# Reading a nanobody interface on a ferritin-like protein

The target is a Ferritin/DPS domain-containing protein from Planctomycetota.

Target sequence: MEDVCELLNDLLVIENRSLPMYLASARPWSGPEGAAAQAELSKIAVDQRRIVDILGGLIVSRGGMVDMGEFPMEFTDLHDLSVSFVLPQIIRRQRSDIVNIQRIAEQLSSDVACRSIAEEALGSAKGHLELLEELASARTVA

Starting nanobody (VHH): QVQLQESGGGLVQPGGSLRLSCAASGTTSLSPEMGWYRQAPGKERELVASIYRSGIADYAESVEGRFTISRDNVKNTLYLQMNSLKPEDTAMYYCRDLFRGSWGQGTQVTVSS

Here is the predicted structure of the unmutated complex.
Amino acid sequence: MEDVCELLNDLLVIENRSLPMYLASARPWSGPEGAAAQAELSKIAVDQRRIVDILGGLIVSRGGMVDMGEFPMEFTDLHDLSVSFVLPQIIRRQRSDIVNIQRIAEQLSSDVACRSIAEEALGSAKGHLELLEELASARTVA
Amino acid sequence: QVQLQESGGGLVQPGGSLRLSCAASGTTSLSPEMGWYRQAPGKERELVASIYRSGIADYAESVEGRFTISRDNVKNTLYLQMNSLKPEDTAMYYCRDLFRGSWGQGTQVTVSS
Repeated sequence: MEDVCELLNDLLVIENRSLPMYLASARPWSGPEGAAAQAELSKIAVDQRRIVDILGGLIVSRGGMVDMGEFPMEFTDLHDLSVSFVLPQIIRRQRSDIVNIQRIAEQLSSDVACRSIAEEALGSAKGHLELLEELASARTVA
Repeated sequence: QVQLQESGGGLVQPGGSLRLSCAASGTTSLSPEMGWYRQAPGKERELVASIYRSGIADYAESVEGRFTISRDNVKNTLYLQMNSLKPEDTAMYYCRDLFRGSWGQGTQVTVSS
């Protein structure tokens, strides 16, 4: 039997402990060459934090306990790496996250509000992927 | 410190089945995302499947439909049911705690006629 709150907490962890959330906070690229990438990751993180807030409210309203998670340890390995090296890894992780978000949304069929936020998260993640791919393409031209 | 110990590997004929287990110690709970990886001789280590606490799982294209990842959050144990095994599934299989970055030592799976 699937637990709506377990699904919502998995979605919350995906959003709250994503690479964009980590990199927006950690700011591994000091200086101008990373500024554009840093700015775009910050915009993605704002979107993800909004969804996290909504998920937290939904979990509590359904009688669950919010589990914010922790960032994966491997993200700390990215601190001294260039933007051009890290961007493909962000994109790869984003594609995986999209698959998982889609599957969570599909399993929330009986709860309209929870399904709706999961579908919003899915659409947002797809838009973020396009932005990241555009960013990566622009850097290889430069 | 999390310690991961795989078991259940072995030699099996094509078309056969195996069930791998990974027991975690040094933690009160498995991390939100756990996974199985494999590495064949001379090849890169690749993700086979991953799973979240709720049971939401993702699979490599090469194993989808044949392998099933599962987890027991009470026993802190991760499983991989491997059906319809093929010679190309021959590899060392590793359990990984994707959030903590821990790896098991691996268990060998060999599929040969």

The site is largely helical, including target residues E6 to I14 and R93 to Q107, with a loop around F71 alongside. Numbering runs sequentially along each chain, without an antibody scheme. All structures and binding changes here are computed, and none has been checked by experiment. The starting nanobody is the current lead as we begin.

## Round 1: Y52R/G101L

Binder Y52, in CDR2, rests against target D10 and I14, while binder G101, in CDR3, grazes target M73. What happens with arginine and leucine in their places?

Result: A large predicted loss, with no reliable binding geometry. Arginine may suit the greasy target I14 less than a ring does, but the leucine could also be responsible.

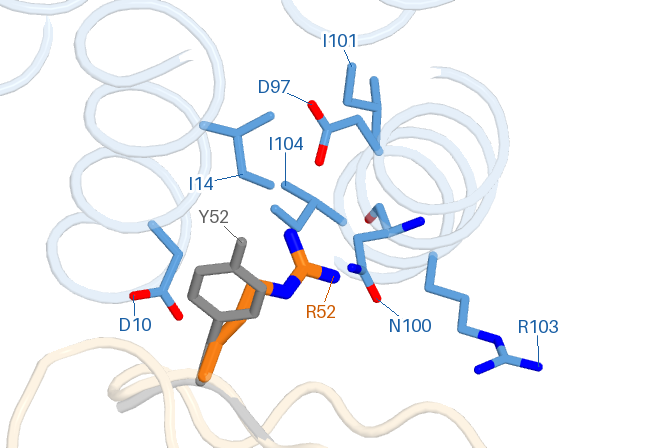
Y52R overlaid on the earlier pose near target D10, I14 and N100, with the old side chain gray, the new one orange and target residues blue. The close-ups each come from a single predicted structure, whose polar contacts are dashed; the text counts only contacts that most of the models share.

## Round 2: R96G/R100T

In the binder's CDR3, R96 forms a salt bridge with target E74, and R100 brushes target M73. How does the binder fare without these two charges?

Result: The pair is predicted to diminish binding, and the binder's placement becomes uncertain. Glycine cannot make the salt bridge, a plausible cause that this pair does not isolate.

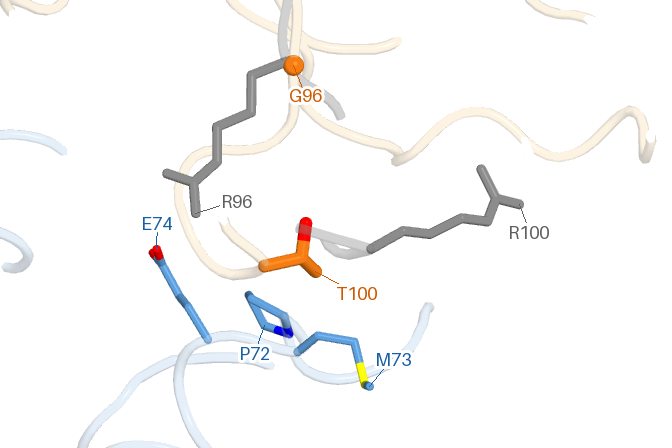
R96G/R100T overlaid on the earlier pose, with target P72, M73 and E74.

## Round 3: I56L/F99S

Binder I56, in CDR2, nestles among target L7, N100, R103, I104 and Q107. Binder F99, in CDR3, lies against target V13, E70 and P72 and shares a backbone hydrogen bond with M73. What do leucine and serine do here?

Result: Predicted binding falls sharply, and no dependable pose emerges. Serine gives up the ring's nonpolar surface and leucine branches differently from isoleucine, so either could spoil the fit.

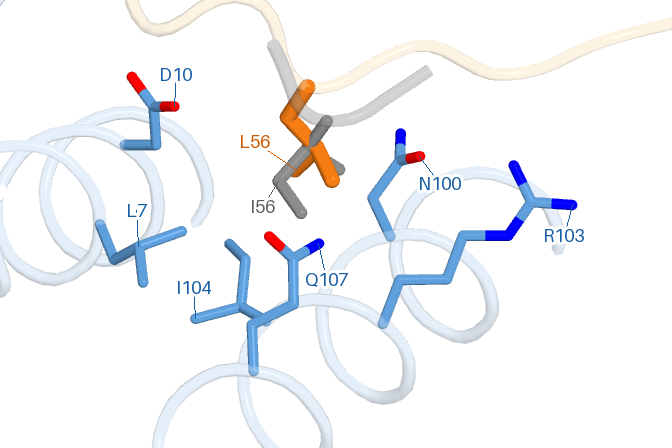
I56L beside target L7, N100, R103, I104 and Q107.

## Round 4: S54Y

Binder S54, in CDR2, sits against target E6 and L7 and hydrogen-bonds to D10 through both backbone and side chain. How does tyrosine compare?

Result: This replacement alone brings a large predicted loss and leaves the docking unresolved. Tyrosine probably needs too much room and holds its hydroxyl too far out to copy serine's bond.

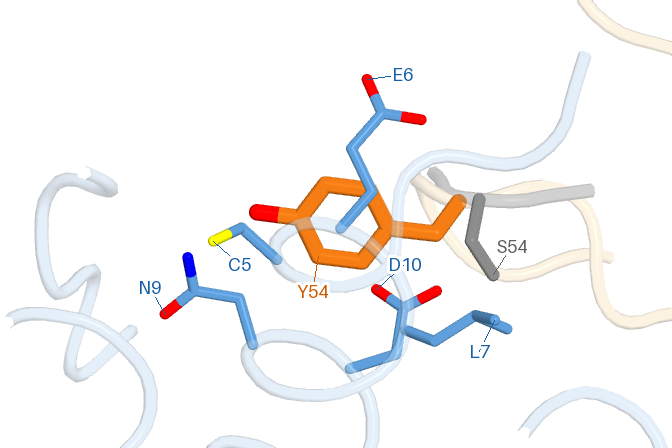
S54Y overlaid on the earlier pose, with target E6, L7 and D10.

## Round 5: Y52F/R96K

Binder Y52 contacts target D10 and I14, and binder R96 pairs with target E74. What follows from removing the hydroxyl of one and changing the other to lysine?

Result: A predicted gain, and this design becomes the current lead. F52 keeps both contacts and adds target N100, while K96 preserves the salt bridge. The ring may settle better without its hydroxyl, though the credit cannot be divided.

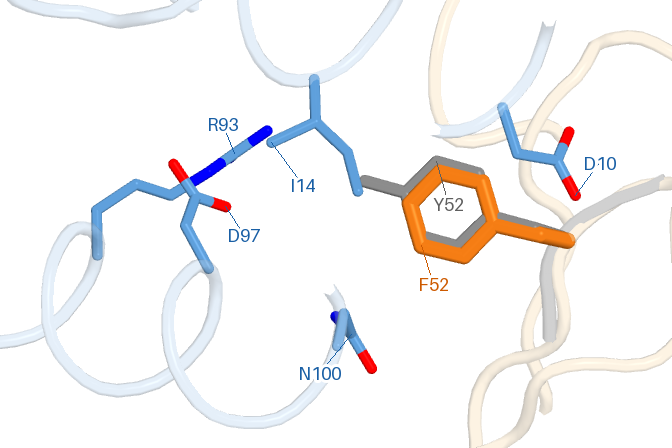
Y52F among target D10, I14, R93, D97 and N100.

## Round 6: I56F/F99R

Binder I56 now touches target L7, R103, I104 and Q107, and binder F99 still covers target V13, E70 and P72. What if the first becomes aromatic and the second positive?

Result: The change is predicted to diminish binding greatly, with no trustworthy pose. Phenylalanine may crowd the target helices, or arginine may be a poor partner for target V13 and P72.

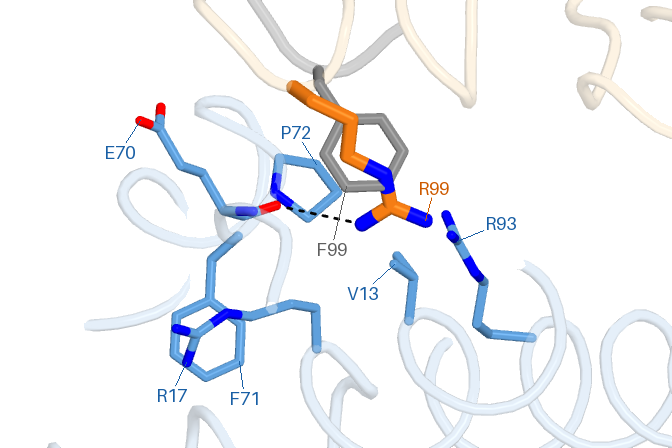
F99R near target V13, R17, E70 and P72.

## Round 7: K96T

Binder K96 makes the salt bridge to target E74. What does a short, neutral threonine do in its place?

Result: The predicted loss is large, and the model cannot place the binder with confidence. With only one replacement, this suggests that the position needs a long, positive side chain to reach target E74.

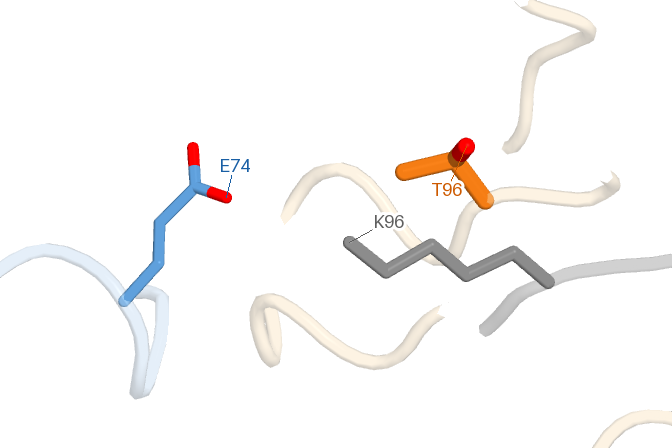
K96T with target E74.

## Round 8: I56F/K96R

Binder I56 lies between target L7 and I104, and binder K96 pairs with target E74. How does phenylalanine at 56 fare alongside the original arginine at 96?

Result: A steep predicted loss, again without a settled pose. Arginine made the salt bridge in the starting design, so suspicion falls on the bulkier F56, although it is never tried alone.

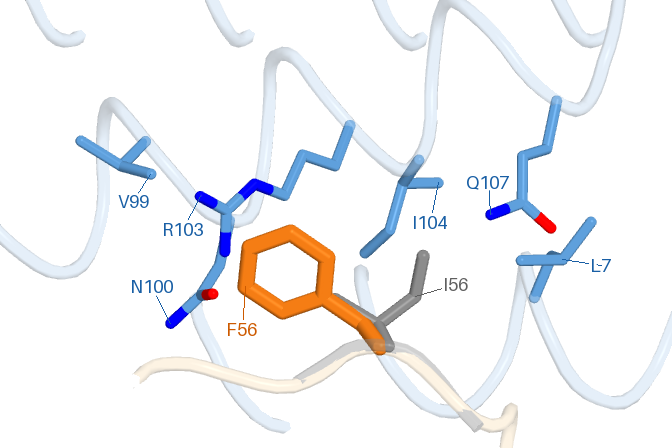
I56F overlaid on the earlier pose, with target L7, N100, R103 and I104.

## Round 9: E33D/F52H

Binder E33, in CDR1, only skims target R93 in the current lead, while binder F52 meets target D10, I14 and N100. What comes of a shorter acid and a more polar ring?

Result: Binding is predicted to drop heavily, and the pose is unreliable. Aspartate may fall short of target R93, and histidine may cover target I14 less well.

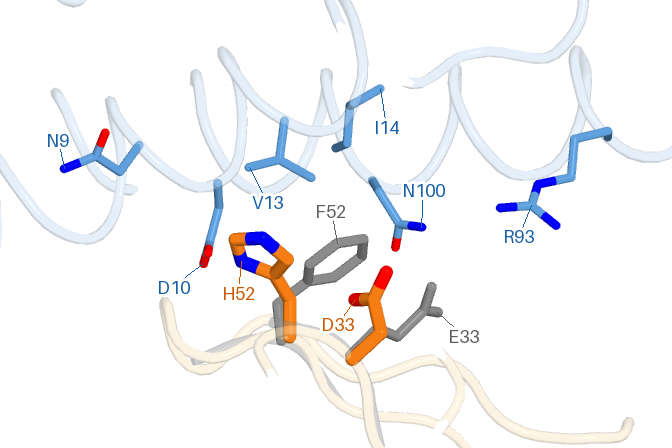
E33D/F52H overlaid on the earlier pose, with target D10, I14, R93 and N100.

## Round 10: S54G/F99H

Binder S54 hydrogen-bonds to target D10, and binder F99 leans on target V13, E70 and P72. How do glycine and histidine serve?

Result: Together they give a large predicted loss and no clear docking. Glycine lacks serine's hydroxyl and histidine is more polar than phenylalanine, so either might be the cause.

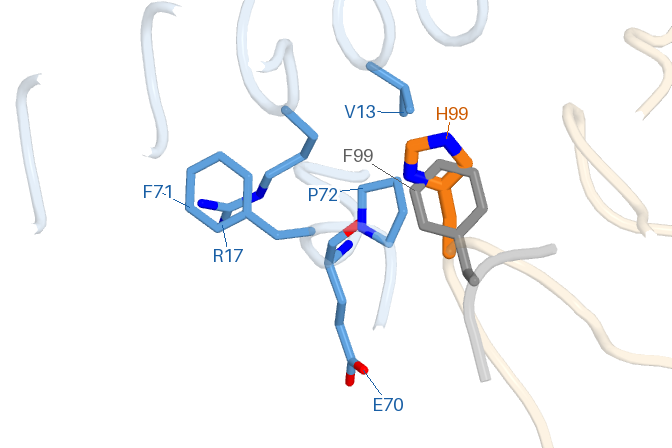
F99H near target V13, E70, F71 and P72.

## Round 11: D58Y

Binder D58, in CDR2, forms a salt bridge with target R103. What happens when an uncharged ring replaces the acid?

Result: The replacement is predicted to boost binding and is carried into the current lead. Y58 gives up the salt bridge and settles against target S96 and V99. Covering this surface is probably worth more than the ion pair, perhaps because binder E64 also pairs with target R103.

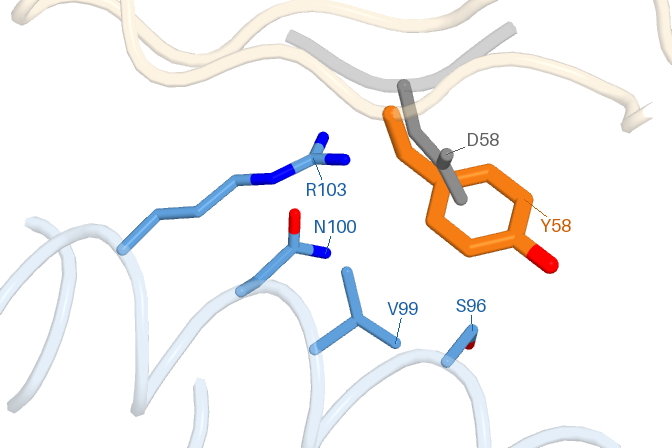
D58Y with target S96, V99, N100 and R103.

## Round 12: Y59K

Binder Y59, in CDR2, makes only glancing contact with target R103. What does lysine change?

Result: A predicted loss. K59 has no lasting contact with the target, and the salt bridge from the binder's framework E64 to target R103 disappears. The new charge may repel that arginine or draw E64 away.

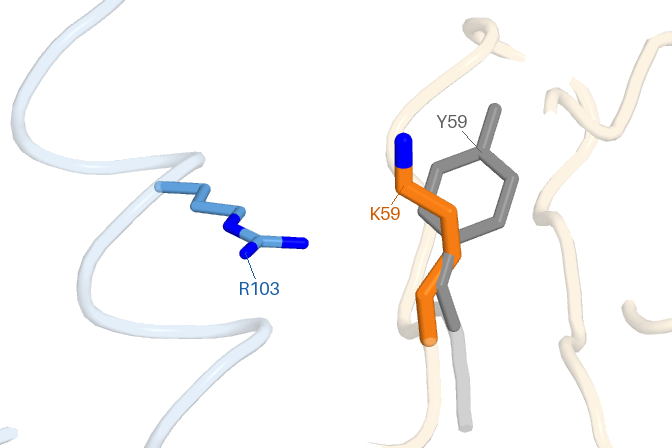
Y59K with target R103.

## Round 13: F99W

Binder F99 contacts target V13, E70 and P72, with its backbone bonded to M73. How does the larger ring of tryptophan fare?

Result: It is predicted to diminish binding markedly. Yet W99 keeps all those contacts and adds target R17 and F71, so the contacts do not explain the outcome. Touching more residues need not mean fitting better.

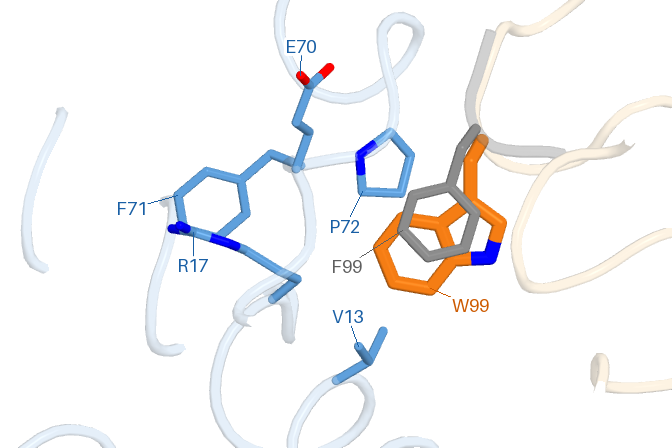
W99 in place of F99, among target V13, R17, E70, F71 and P72.

## Round 14: L98P/R100K

In the binder's CDR3, L98 lightly touches target P72, and R100 just reaches target M73. What do proline and lysine bring?

Result: A predicted gain, and both replacements join the current lead. P98 lies against target E74 and makes a backbone hydrogen bond with M73, while K100 stays marginal. Binder P32 also regains its starting contact with target V13. Proline may hold the loop in a favorable shape, but its share is not isolated.

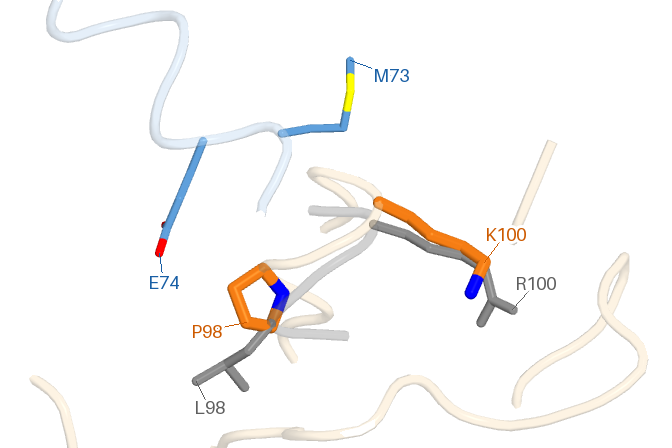
L98P/R100K with target M73 and E74.

## Round 15: Y58D

Binder Y58 rests on target S96 and V99. What does the original aspartate do in this altered background?

Result: The reversal is predicted to diminish binding. D58 restores the salt bridge with target R103 and touches V99, but loses S96. As in round 11, the ring's broader coverage appears to outweigh the charge pair.

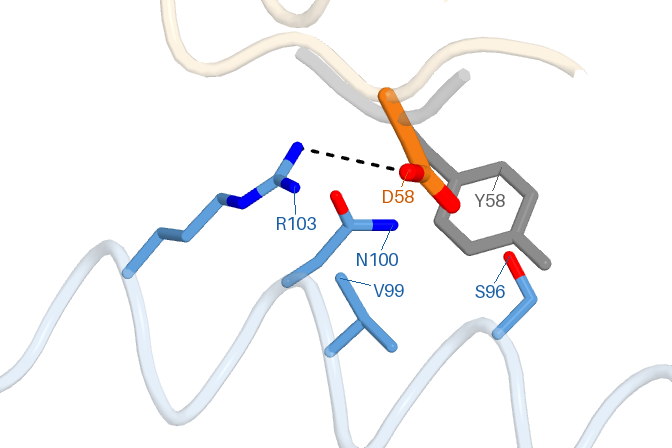
Y58D with target S96, V99, N100 and R103.

## What this target wants

The best design comes from round 14 and carries Y52F/D58Y/R96K/L98P/R100K. It shows a large predicted gain over the start, with a confidently modelled interface.

Final sequence: QVQLQESGGGLVQPGGSLRLSCAASGTTSLSPEMGWYRQAPGKERELVASIFRSGIAYYAESVEGRFTISRDNVKNTLYLQMNSLKPEDTAMYYCKDPFKGSWGQGTQVTVSS

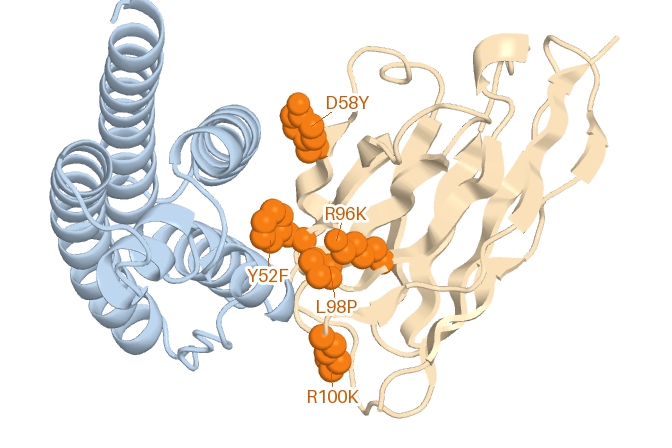
The whole final complex, with the target pale blue, the binder pale orange and side chains that differ from the start as orange spheres.

Along the target's helices, the predictions favor a nonpolar ring at binder 52 against target I14, a small serine at binder 54 bonding to target D10, isoleucine at binder 56 between target L7 and I104, and tyrosine at binder 58 over target S96 and V99. Binder E33 and E64 supply acidic partners for target R93 and R103.

Around the target's loop, they favor a long positive side chain at binder 96 for target E74, with binder P98 and F99 bonding to the backbone of target M73 and the F99 ring covering target V13 and P72.

They disfavor tyrosine at binder 54, aspartate at 58, lysine at 59, threonine at 96 and tryptophan at 99. The other replacements at binder 56 and 99, and polar ones at 52, also accompany predicted losses, though only in pairs.